# Fitting a helical minibinder to a SUKH-3 immunity protein

The target was a SUKH-3 immunity protein from a Lacrimispora toxin-antitoxin system: MSISASLSITLANRCNQSLSSIKIINSLLNNGWYLEKNNKIYYLPLGDDDDFDWQENQINKDAFAEIVEQKEQAGEIIGVGLTWGNTDIGVILLIYTNYQLSFGLTINRKKLQSNITDFNWYLEKILPCLETDFMTVSNFSFSQD

The starting design was an 88-residue minibinder: MSRLRELRRELEEARERFRRYAREVSAAEQRQFEAHMSRLRHLFSRIRRSSDPGAVRALEKAFERALRTLRRFIEKLERRERRRRRRR

Co-folded model of the target and the binder:
């Protein structure tokens, strides 16, 4: 039976600075998460706010950043795949317009010996990335079905 | 709250329909399903937290639209699997 696991995070801004999807993504990229896997980026394209027709294409970081900025201006959900370091372990990040985050733990999910999701591993790799000069984590929760 | 309980039941029904095919879907399709579910849970949470009746009504309509989109996605999978089973 397939296990579906996710981490949901609510952010708050600091010092009256506005949040930005590209700043959130860049904080993860600066702290061990990688945007590219096998020279491809996994993302939701501009114009896709409801079908979730994920793309996996060889585009550069600047083209991806422009897609993120355009989707944010259009009020669309932003989606991106991220991989930890040189591992195959990854997450699918969704950013909603109110800056609630959903990390789908679907790419080679990190497990303990007994097929239990290693949620602490994800917390250690994600939460510190989201505590910066401009943002903090106000709430997080795990869900597994 | 009768309304929220109904929305949760419809969400659970869609999840159960999808799970029947979980071993037959691609990794990409699994991720599509999870994104649909994430959006529905996000809208559900906003409905629970809102005290403005106009905002609640708008969020409920958005939830209903998102649920229809998820159901269409599941129906496409079901139709494809019926075809595959006939060919086997």
């Amino acid at each position: 039976m397939s296990i579906s696991a996710s981490l949901s995070i609510t952010l708050a801004n600091r010092c009256n600075q506005s949040l930005s999807s590209i700043k959130i993504i860049n904080s993860l990229l600066n702290n061990g998460w990688y945007l590219e896997k096998n020279n491809k980026i996994y993302y939701l394209p501009l114009g896709d706010d409801d079908d979730f027709d994920w793309q996996e294409n060889q585009i550069n970081k600047d083209a991806f950043a422009e897609i993120v900025e355009q989707k944010e201006q259009a009020g669309e959900i932003i989606g991106v795949g991220l991989t930890w370091g040189n591992t195959d372990i990854g997450v699918i990040l969704l950013i909603y317009t109110n800056y609630q985050l959903s990390f789908g733990l679907t790419i080679n999910r990190k497990k303990l010996q007994s097929n239990i999701t290693d949620f602490n591993w994800y917390l250690e790799k994600i939460l510190p990335c989201l505590e910066t000069d401009f943002m903090t984590v106000s709430n997080f929760s795990f869900s597994q079905d | 709250m009768s309304r929220l309980r109904e929305l949760r039941r419809e969400l659970e029904e869609a999840r159960e329909r999808f799970r029947r095919y979980a071993r037959e879907v691609s990794a990409a399709e699994q991720r599509q399903f999870e994104a649909h579910m994430s959006r529905l849970r996000h809208l559900f949470s906003r409905i629970r937290r809102s005290s403005d009746p106009g905002a609640v009504r708008a969020l409920e309509k958005a939830f209903e639209r998102a649920l229809r989109t998820l159901r269409r996605f599941i129906e496409k999978l079901e139709r494809r699997e019926r075809r595959r089973r006939r060919r086997r």

The site on the target combined a set of beta strands with a loop running from Asp49 to Trp54. The strands offered hydrophobic side chains such as Ile92, Leu94 and Tyr96 alongside several serines, while the loop mixed aspartates with aromatic rings. The binder's second helix lay across both, and its first helix reached the target's terminal Asp145.

Each variant made one substitution in the running best. All structures and changes in binding described here were computed, and none was confirmed by measurement.

## The second helix across the strands and loop

The H42N variant was predicted to be a poorer binder than the starting design. The binder's His42 had rested against the target's Tyr96 and Gln100 and hydrogen-bonded to the latter. Asparagine kept that bond and the Tyr96 contact but no longer packed against Gln100. The reduced packing may have outweighed small gains along the target's loop, and the starting design was retained.

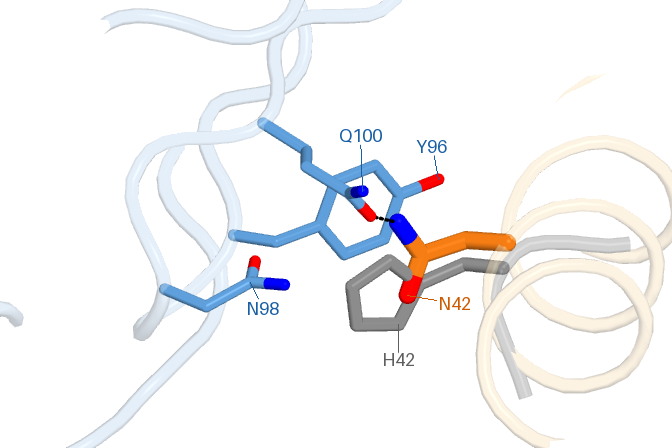
H42N near the target's Tyr96 and Gln100, with the old side chain in gray, the new one in orange and target residues in blue. Only one of the repeated predictions is pictured each time, with dashes for its possible hydrogen bonds; the text follows the consensus of the predictions, so the two can differ.

The Q32R variant was expected to bind about as well as the running best. The binder's Gln32 had hydrogen-bonded to the backbone of the target's Phe52, and arginine bonded to the backbone of neighboring Asp51 instead. This looked like an even trade, and glutamine stayed.

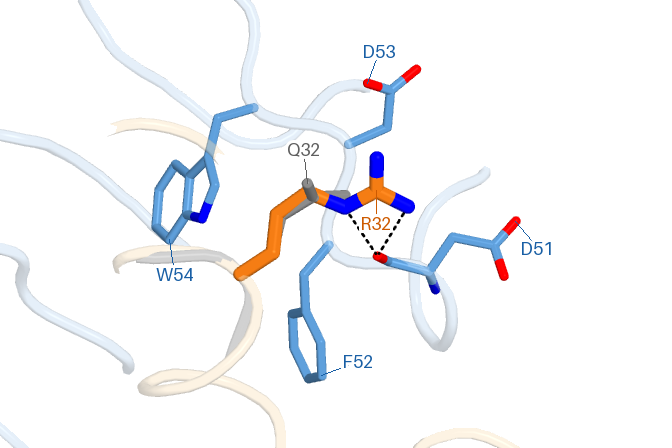
Q32R beside the target's Asp51, Phe52, Asp53 and Trp54.

The computed consequence of S38M was strengthened binding. The binder's Ser38 had made side-chain hydrogen bonds to the target's Tyr96 and Ser102. Methionine gave those up, kept the backbone bond to Tyr96, and spread across the target's Ile92, Leu94, Ser102, Phe103 and Gly104. Covering this largely nonpolar patch with a flexible hydrophobic chain was probably worth more than the hydroxyl's bonds, for which water competes. The binder's Gln32 and His36 also gained contacts with the target's loop, and S38M became the running best.

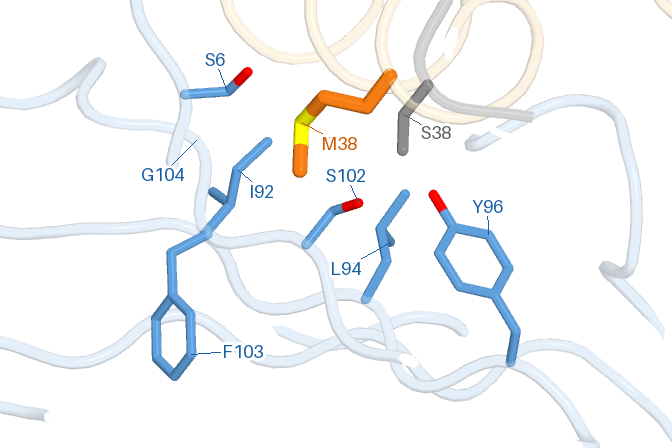
S38M among the target's Ile92, Leu94, Tyr96, Ser102, Phe103 and Gly104.

For R41M, the modelled verdict was an equivalent binder. The binder's Arg41 had formed a salt bridge with the target's Asp145, whereas methionine only grazed the target's Ser143. The bridge apparently contributed little overall, as often happens when both charges can be hydrated instead. Arginine remained.

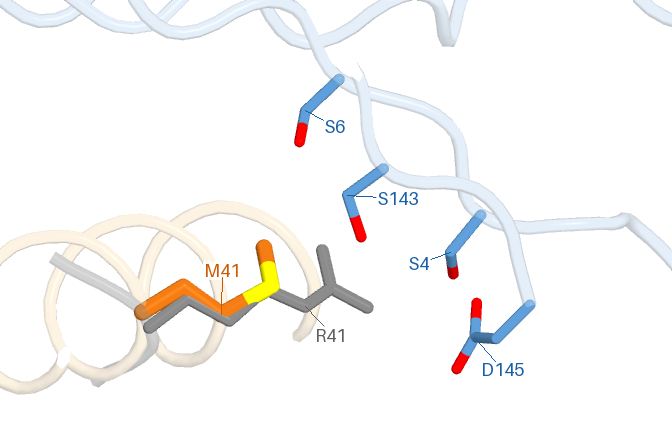
R41M near the target's Ser4, Ser6, Ser143 and Asp145.

The M38A variant was predicted to bind less tightly than the running best. Alanine preserved the backbone hydrogen bond to the target's Tyr96 but lost all of methionine's packing on the strands, and the binder's Arg31, Gln32 and His36 lost contacts too. This supported the idea that methionine helped by filling space, beyond simply removing a polar group. Met38 was kept.

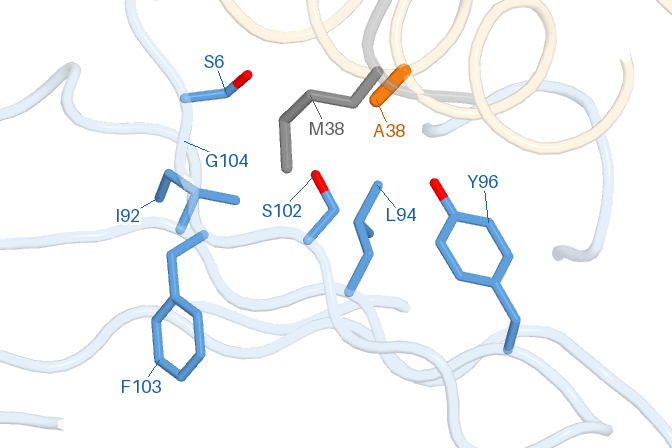
M38A facing the target's Ile92, Leu94, Tyr96 and Ser102.

E34D preserved binding in the prediction. The binder's Glu34 had hydrogen-bonded to the target's Ser4 and lain against Ser4 and Thr106. Aspartate, with the same charge on a shorter arm, touched only Thr106. The reach to Ser4 therefore seemed dispensable in this design, though shortening it earned nothing and glutamate stayed.

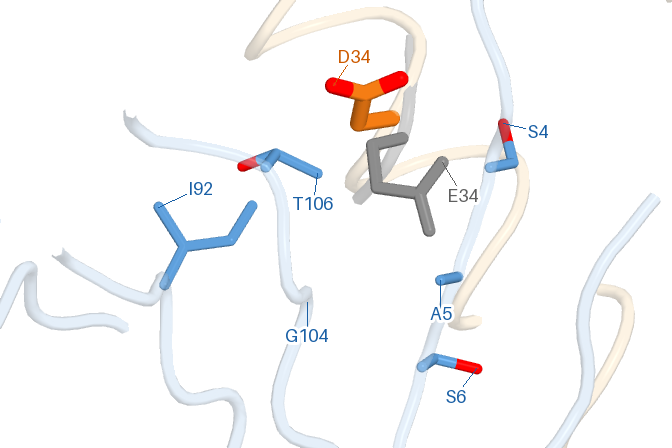
E34D near the target's Ser4, Gly104 and Thr106.

R39E was modelled as an equivalent binder. The binder's Arg39 had hydrogen-bonded to the backbone of the target's Asp49 and Asp50 and packed against Asp50, Phe52 and Ile77. Glutamate retained only the Phe52 and Ile77 contacts. Tolerance of a charge reversal beside an acidic loop suggested that the side chain's nonpolar stem mattered more than its tip. The substitution was not carried forward.

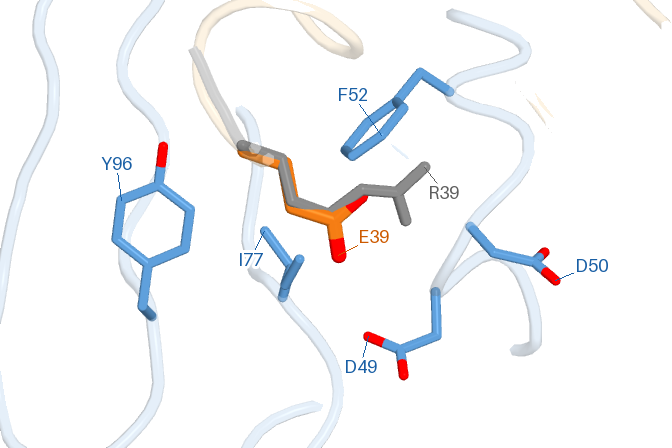
R39E beside the target's Asp49, Asp50, Phe52 and Ile77.

## Around the target's Phe52 and Trp54

The R31M variant was expected to bind more tightly than the running best. The binder's Arg31 had leaned on the target's Tyr42 and Ile107. Methionine kept those contacts, added the target's Trp54 and Ile92, and gained a hydrogen bond from its backbone to Trp54. These aromatic and aliphatic surroundings plausibly suited an uncharged side chain better than a guanidinium group, which is costly to remove from water. The binder's Arg15 also picked up the target's Ile3, and the running best was now R31M/S38M.

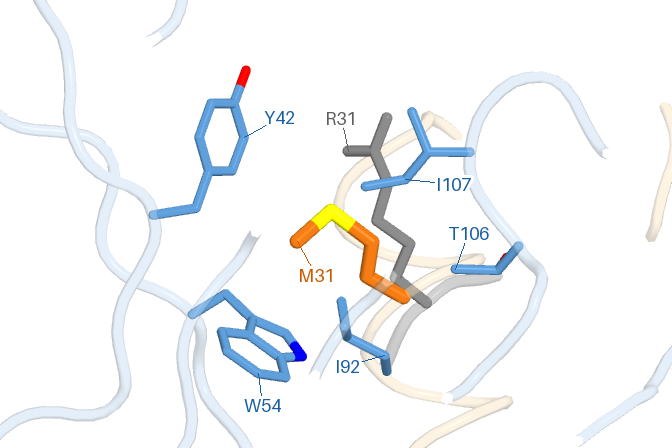
R31M among the target's Tyr42, Trp54, Ile92 and Ile107.

A35S left predicted binding about where it was. Like the binder's Ala35, serine sat against the target's Phe52. It added a hydrogen bond to the target's Trp54, but the backbone of the binder's Met31 lost its bond to that same residue. One bond seemed merely to replace another, and alanine was retained.

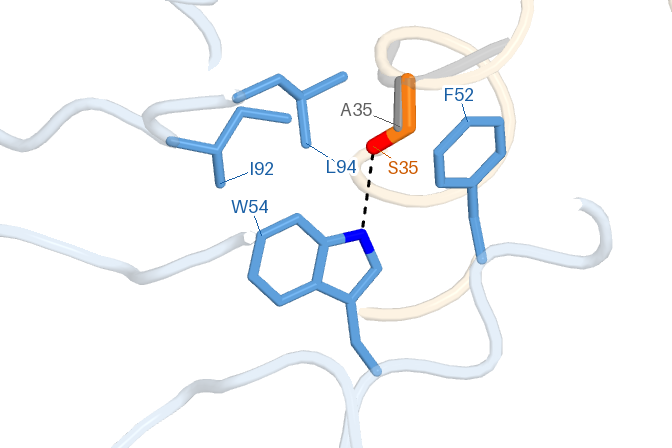
A35S near the target's Phe52, Trp54, Ile92 and Leu94.

The computed verdict on R39Y was a comparable binder. Tyrosine dropped arginine's contacts with the target's Asp49 and Asp50, kept Phe52 and Ile77, and reached the target's Tyr96. The ring's extra packing may have offset the lost hydrogen bonds, and the running best did not change.

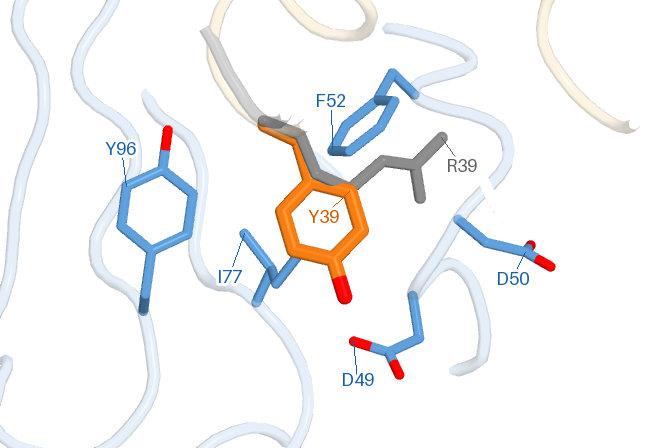
R39Y with the target's Asp50, Phe52, Ile77 and Tyr96.

The A35L variant was predicted to bind far less tightly than the running best. Leucine touched the target's Trp54 and Leu94 in addition to the Phe52 that alanine had contacted. However, the binder's Met31 lost its backbone bond to Trp54, and its Glu34 and Arg15 lost packing against the target's Ser4 and Ile3, respectively. The likely reading was that the space was too tight for leucine, which disturbed the seating of the helix. Ala35 stayed.

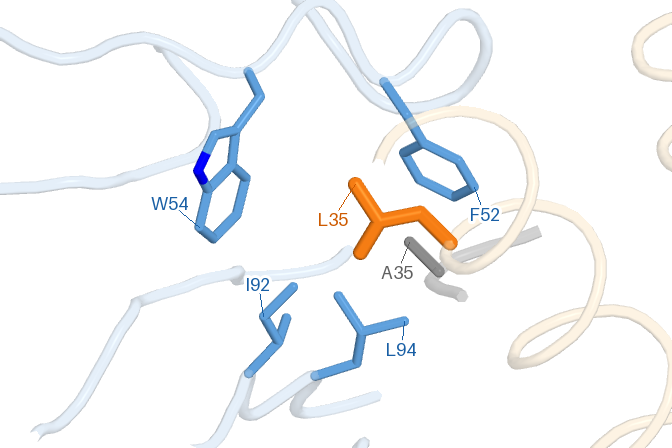
A35L facing the target's Phe52, Trp54, Ile92 and Leu94.

## The target's N-terminal strand

The modelled consequence of E34N was weakened binding. In this running best, the binder's Glu34 hydrogen-bonded to the target's Ser4 and the backbone of Ala5, and packed against Ser4, Ile92, Gly104 and Thr106. Asparagine kept only Thr106, while the binder's Glu12 came close to the like-charged Asp145 of the target. Aspartate had been tolerated with the same sparse contact, so losing the negative charge may have mattered, although that variant predated R31M. Glutamate was kept.

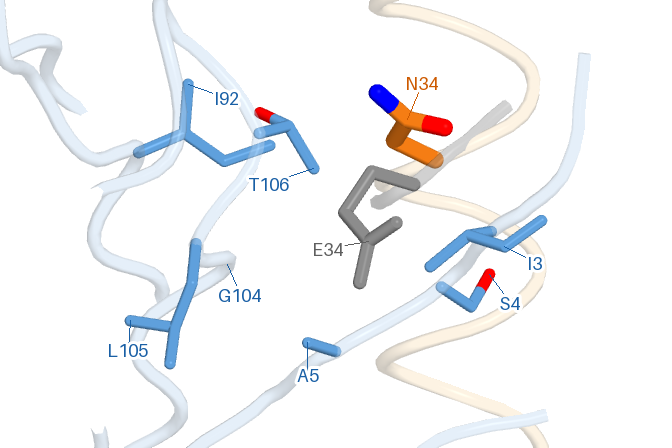
E34N near the target's Ser4, Ala5, Ile92, Gly104 and Thr106.

R15Y came out as an equivalent binder in the prediction. On the binder's first helix, Arg15 had touched the target's Ile3 and Asp145. Tyrosine kept both, hydrogen-bonded to their backbones and reached the target's Ser4, while the binder's Phe18 and Ala22 also met Ile3. The contacts did not explain why this richer interface brought no gain, and the substitution was left behind.

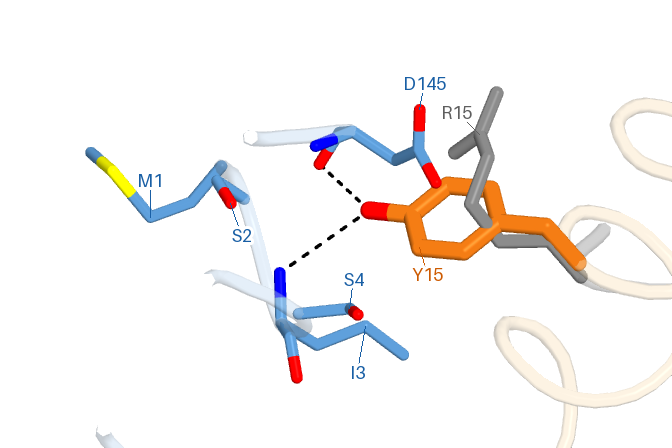
R15Y beside the target's Ile3, Ser4 and Asp145.

The E34F variant was expected to hold the target less tightly than the running best. Phenylalanine still lay against the target's Ser4, Gly104 and Thr106, but could not make glutamate's hydrogen bonds and no longer touched Ile92. The binder's Met31 also lost its packing against the target's Trp54. New contacts elsewhere apparently failed to compensate for a bulky neutral ring replacing a carboxylate, and Glu34 remained.

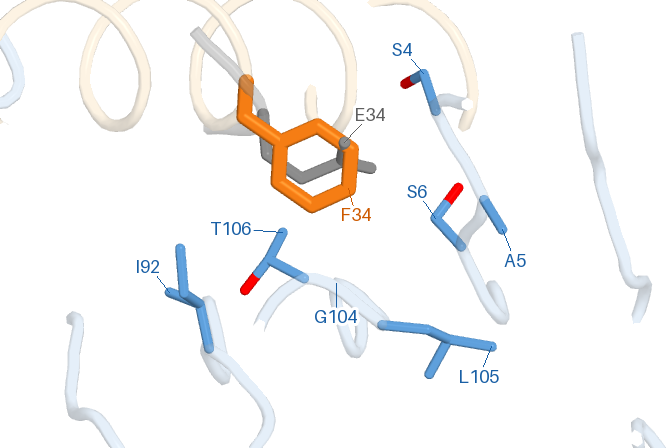
E34F near the target's Ser4, Ala5, Gly104 and Thr106.

## Around the target's Ile77 and Tyr96

The predicted effect of R39K was preserved binding. Lysine kept arginine's hydrogen bond to the backbone of the target's Asp49 and its packing against Phe52 and Ile77, but let go of Asp50. That fit the earlier signs that the Asp50 contacts were optional. Arginine stayed in place.

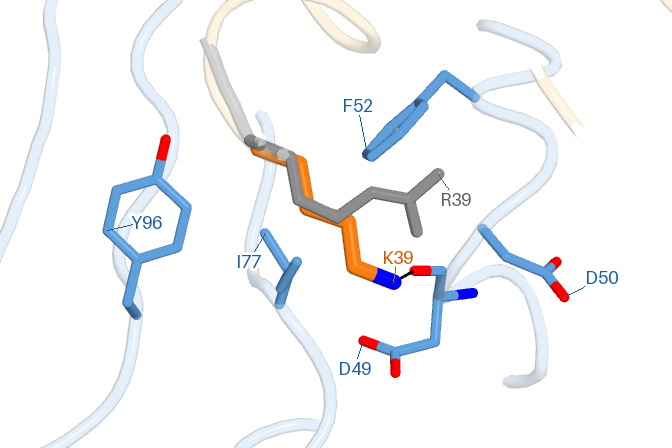
R39K beside the target's Asp49, Asp50, Phe52 and Ile77.

M38A, now made with Met31 present, was modelled as a severely impaired binder. Alanine again kept only the backbone bond to the target's Tyr96. This time the binder's Met31 also lost both its packing and its backbone bond with the target's Trp54, and the binder's Arg15 left the target's Ile3. Met38 may therefore have helped to position Met31 as well as covering its own patch, and it was retained.

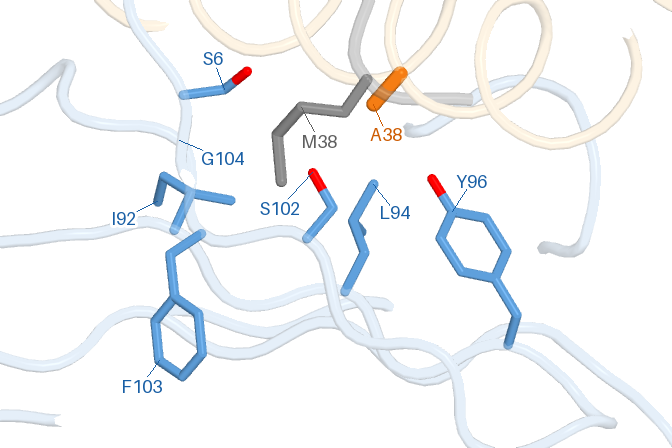
M38A among the target's Ile92, Leu94, Tyr96, Ser102, Phe103 and Gly104.

The H42W variant was predicted to bind as well as the running best. Here the binder's His42 rested on the target's Tyr96 and Gln100 without the hydrogen bond it had made at the start. Tryptophan packed against the same residues and restored a bond to Gln100. Neither the larger ring nor the bond appeared to add much, and histidine was kept.

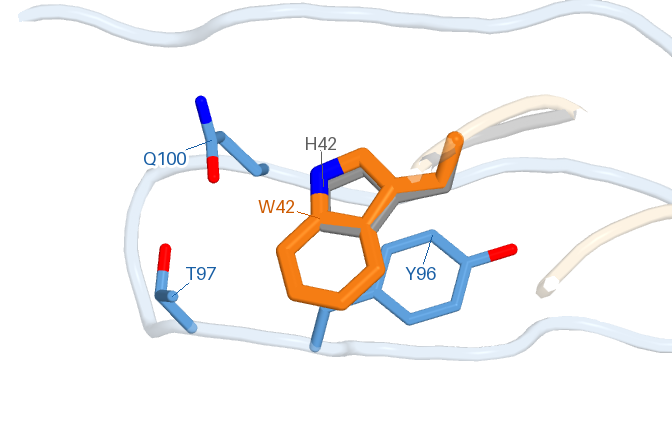
H42W near the target's Tyr96, Thr97 and Gln100.

H42V maintained binding in the computation. Valine kept histidine's packing against the target's Tyr96 and Gln100. Nearby, the binder's Met38 gained the target's Ser6 but lost its backbone bond to Tyr96, and the binder's Arg39 left the target's Ile77. Together with tryptophan, and with asparagine in the starting design, this suggested that position 42 depended more on packing than on hydrogen bonding. The running best was unchanged.

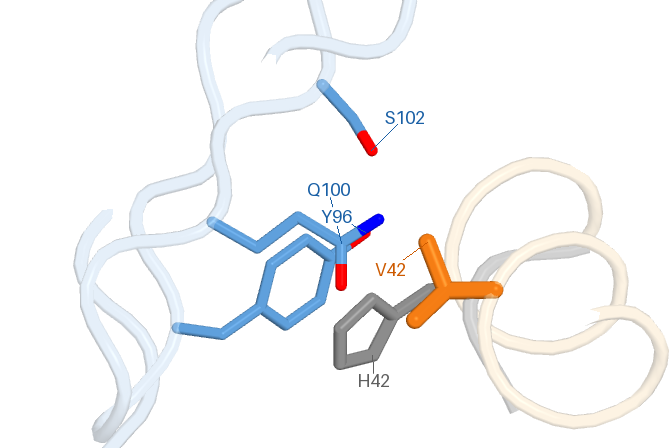
H42V near the target's Tyr96, Gln100 and Ser102.

For R39W, the predicted verdict was an equivalent binder. Much like tyrosine, tryptophan traded arginine's contacts with the target's Asp49 and Asp50 for Tyr96, while still covering Phe52 and Ile77. The position evidently had room for a large ring but offered no reward for it, so arginine remained.

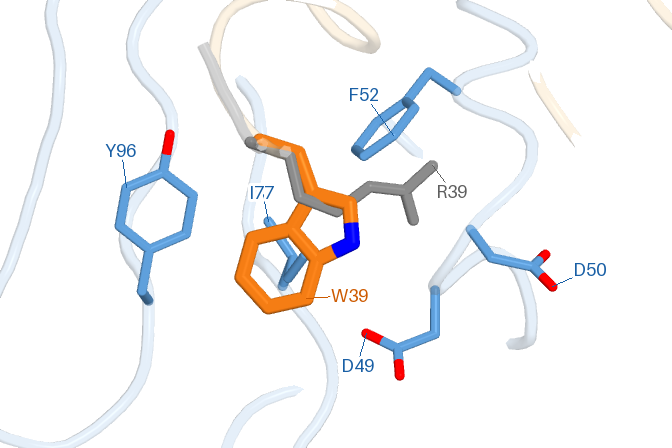
R39W with the target's Asp49, Asp50, Phe52, Ile77 and Tyr96.

## The whole interface

The best design overall was R31M/S38M, which was predicted to bind far better than the start and had a confidently modelled interface.

Its sequence was: MSRLRELRRELEEARERFRRYAREVSAAEQMQFEAHMMRLRHLFSRIRRSSDPGAVRALEKAFERALRTLRRFIEKLERRERRRRRRR

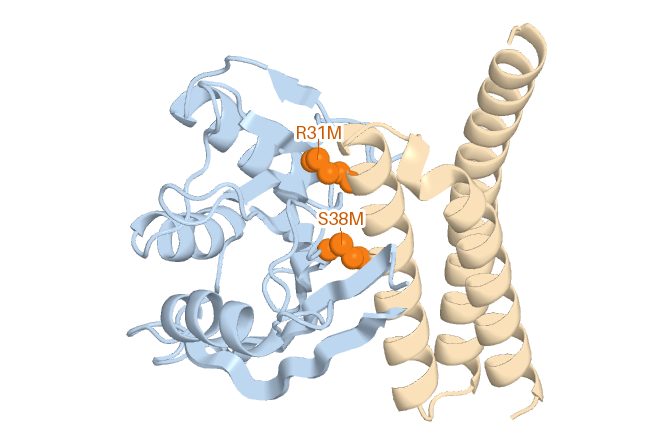
The final complex, with the target in pale blue, the binder in pale orange and the R31M/S38M side chains as orange spheres.

The predictions favored a helix that anchored hydrophobic side chains on the target's nonpolar patches. The binder's Met38 covered the strands around the target's Ile92, Leu94 and Gly104, and its Met31 settled among the target's Tyr42, Trp54, Ile92 and Ile107. Methionine was the only large hydrophobic residue tried at either position. Between these anchors, binder position 35 did best with something small, alanine or serine, against the target's Phe52. Binder position 34 favored an acidic side chain near the target's Ser4 and Thr106, although no salt bridge explained that preference.

The surrounding binder positions were more forgiving. Position 42 accepted histidine, tryptophan or valine, each packing against the target's Tyr96 and Gln100. Position 39 took either charge or an aromatic ring beside the target's Phe52 and Ile77, and the single substitutions at 15, 32 and 41 made little predicted difference.

The choices to avoid, by these predictions, were a small residue at 38, leucine's bulk at 35, neutral asparagine or phenylalanine at 34, and asparagine at 42. Extra hydrogen bonds alone did not improve predicted binding. The gains came from placing nonpolar side chains where the target had both a nonpolar surface and room to receive them.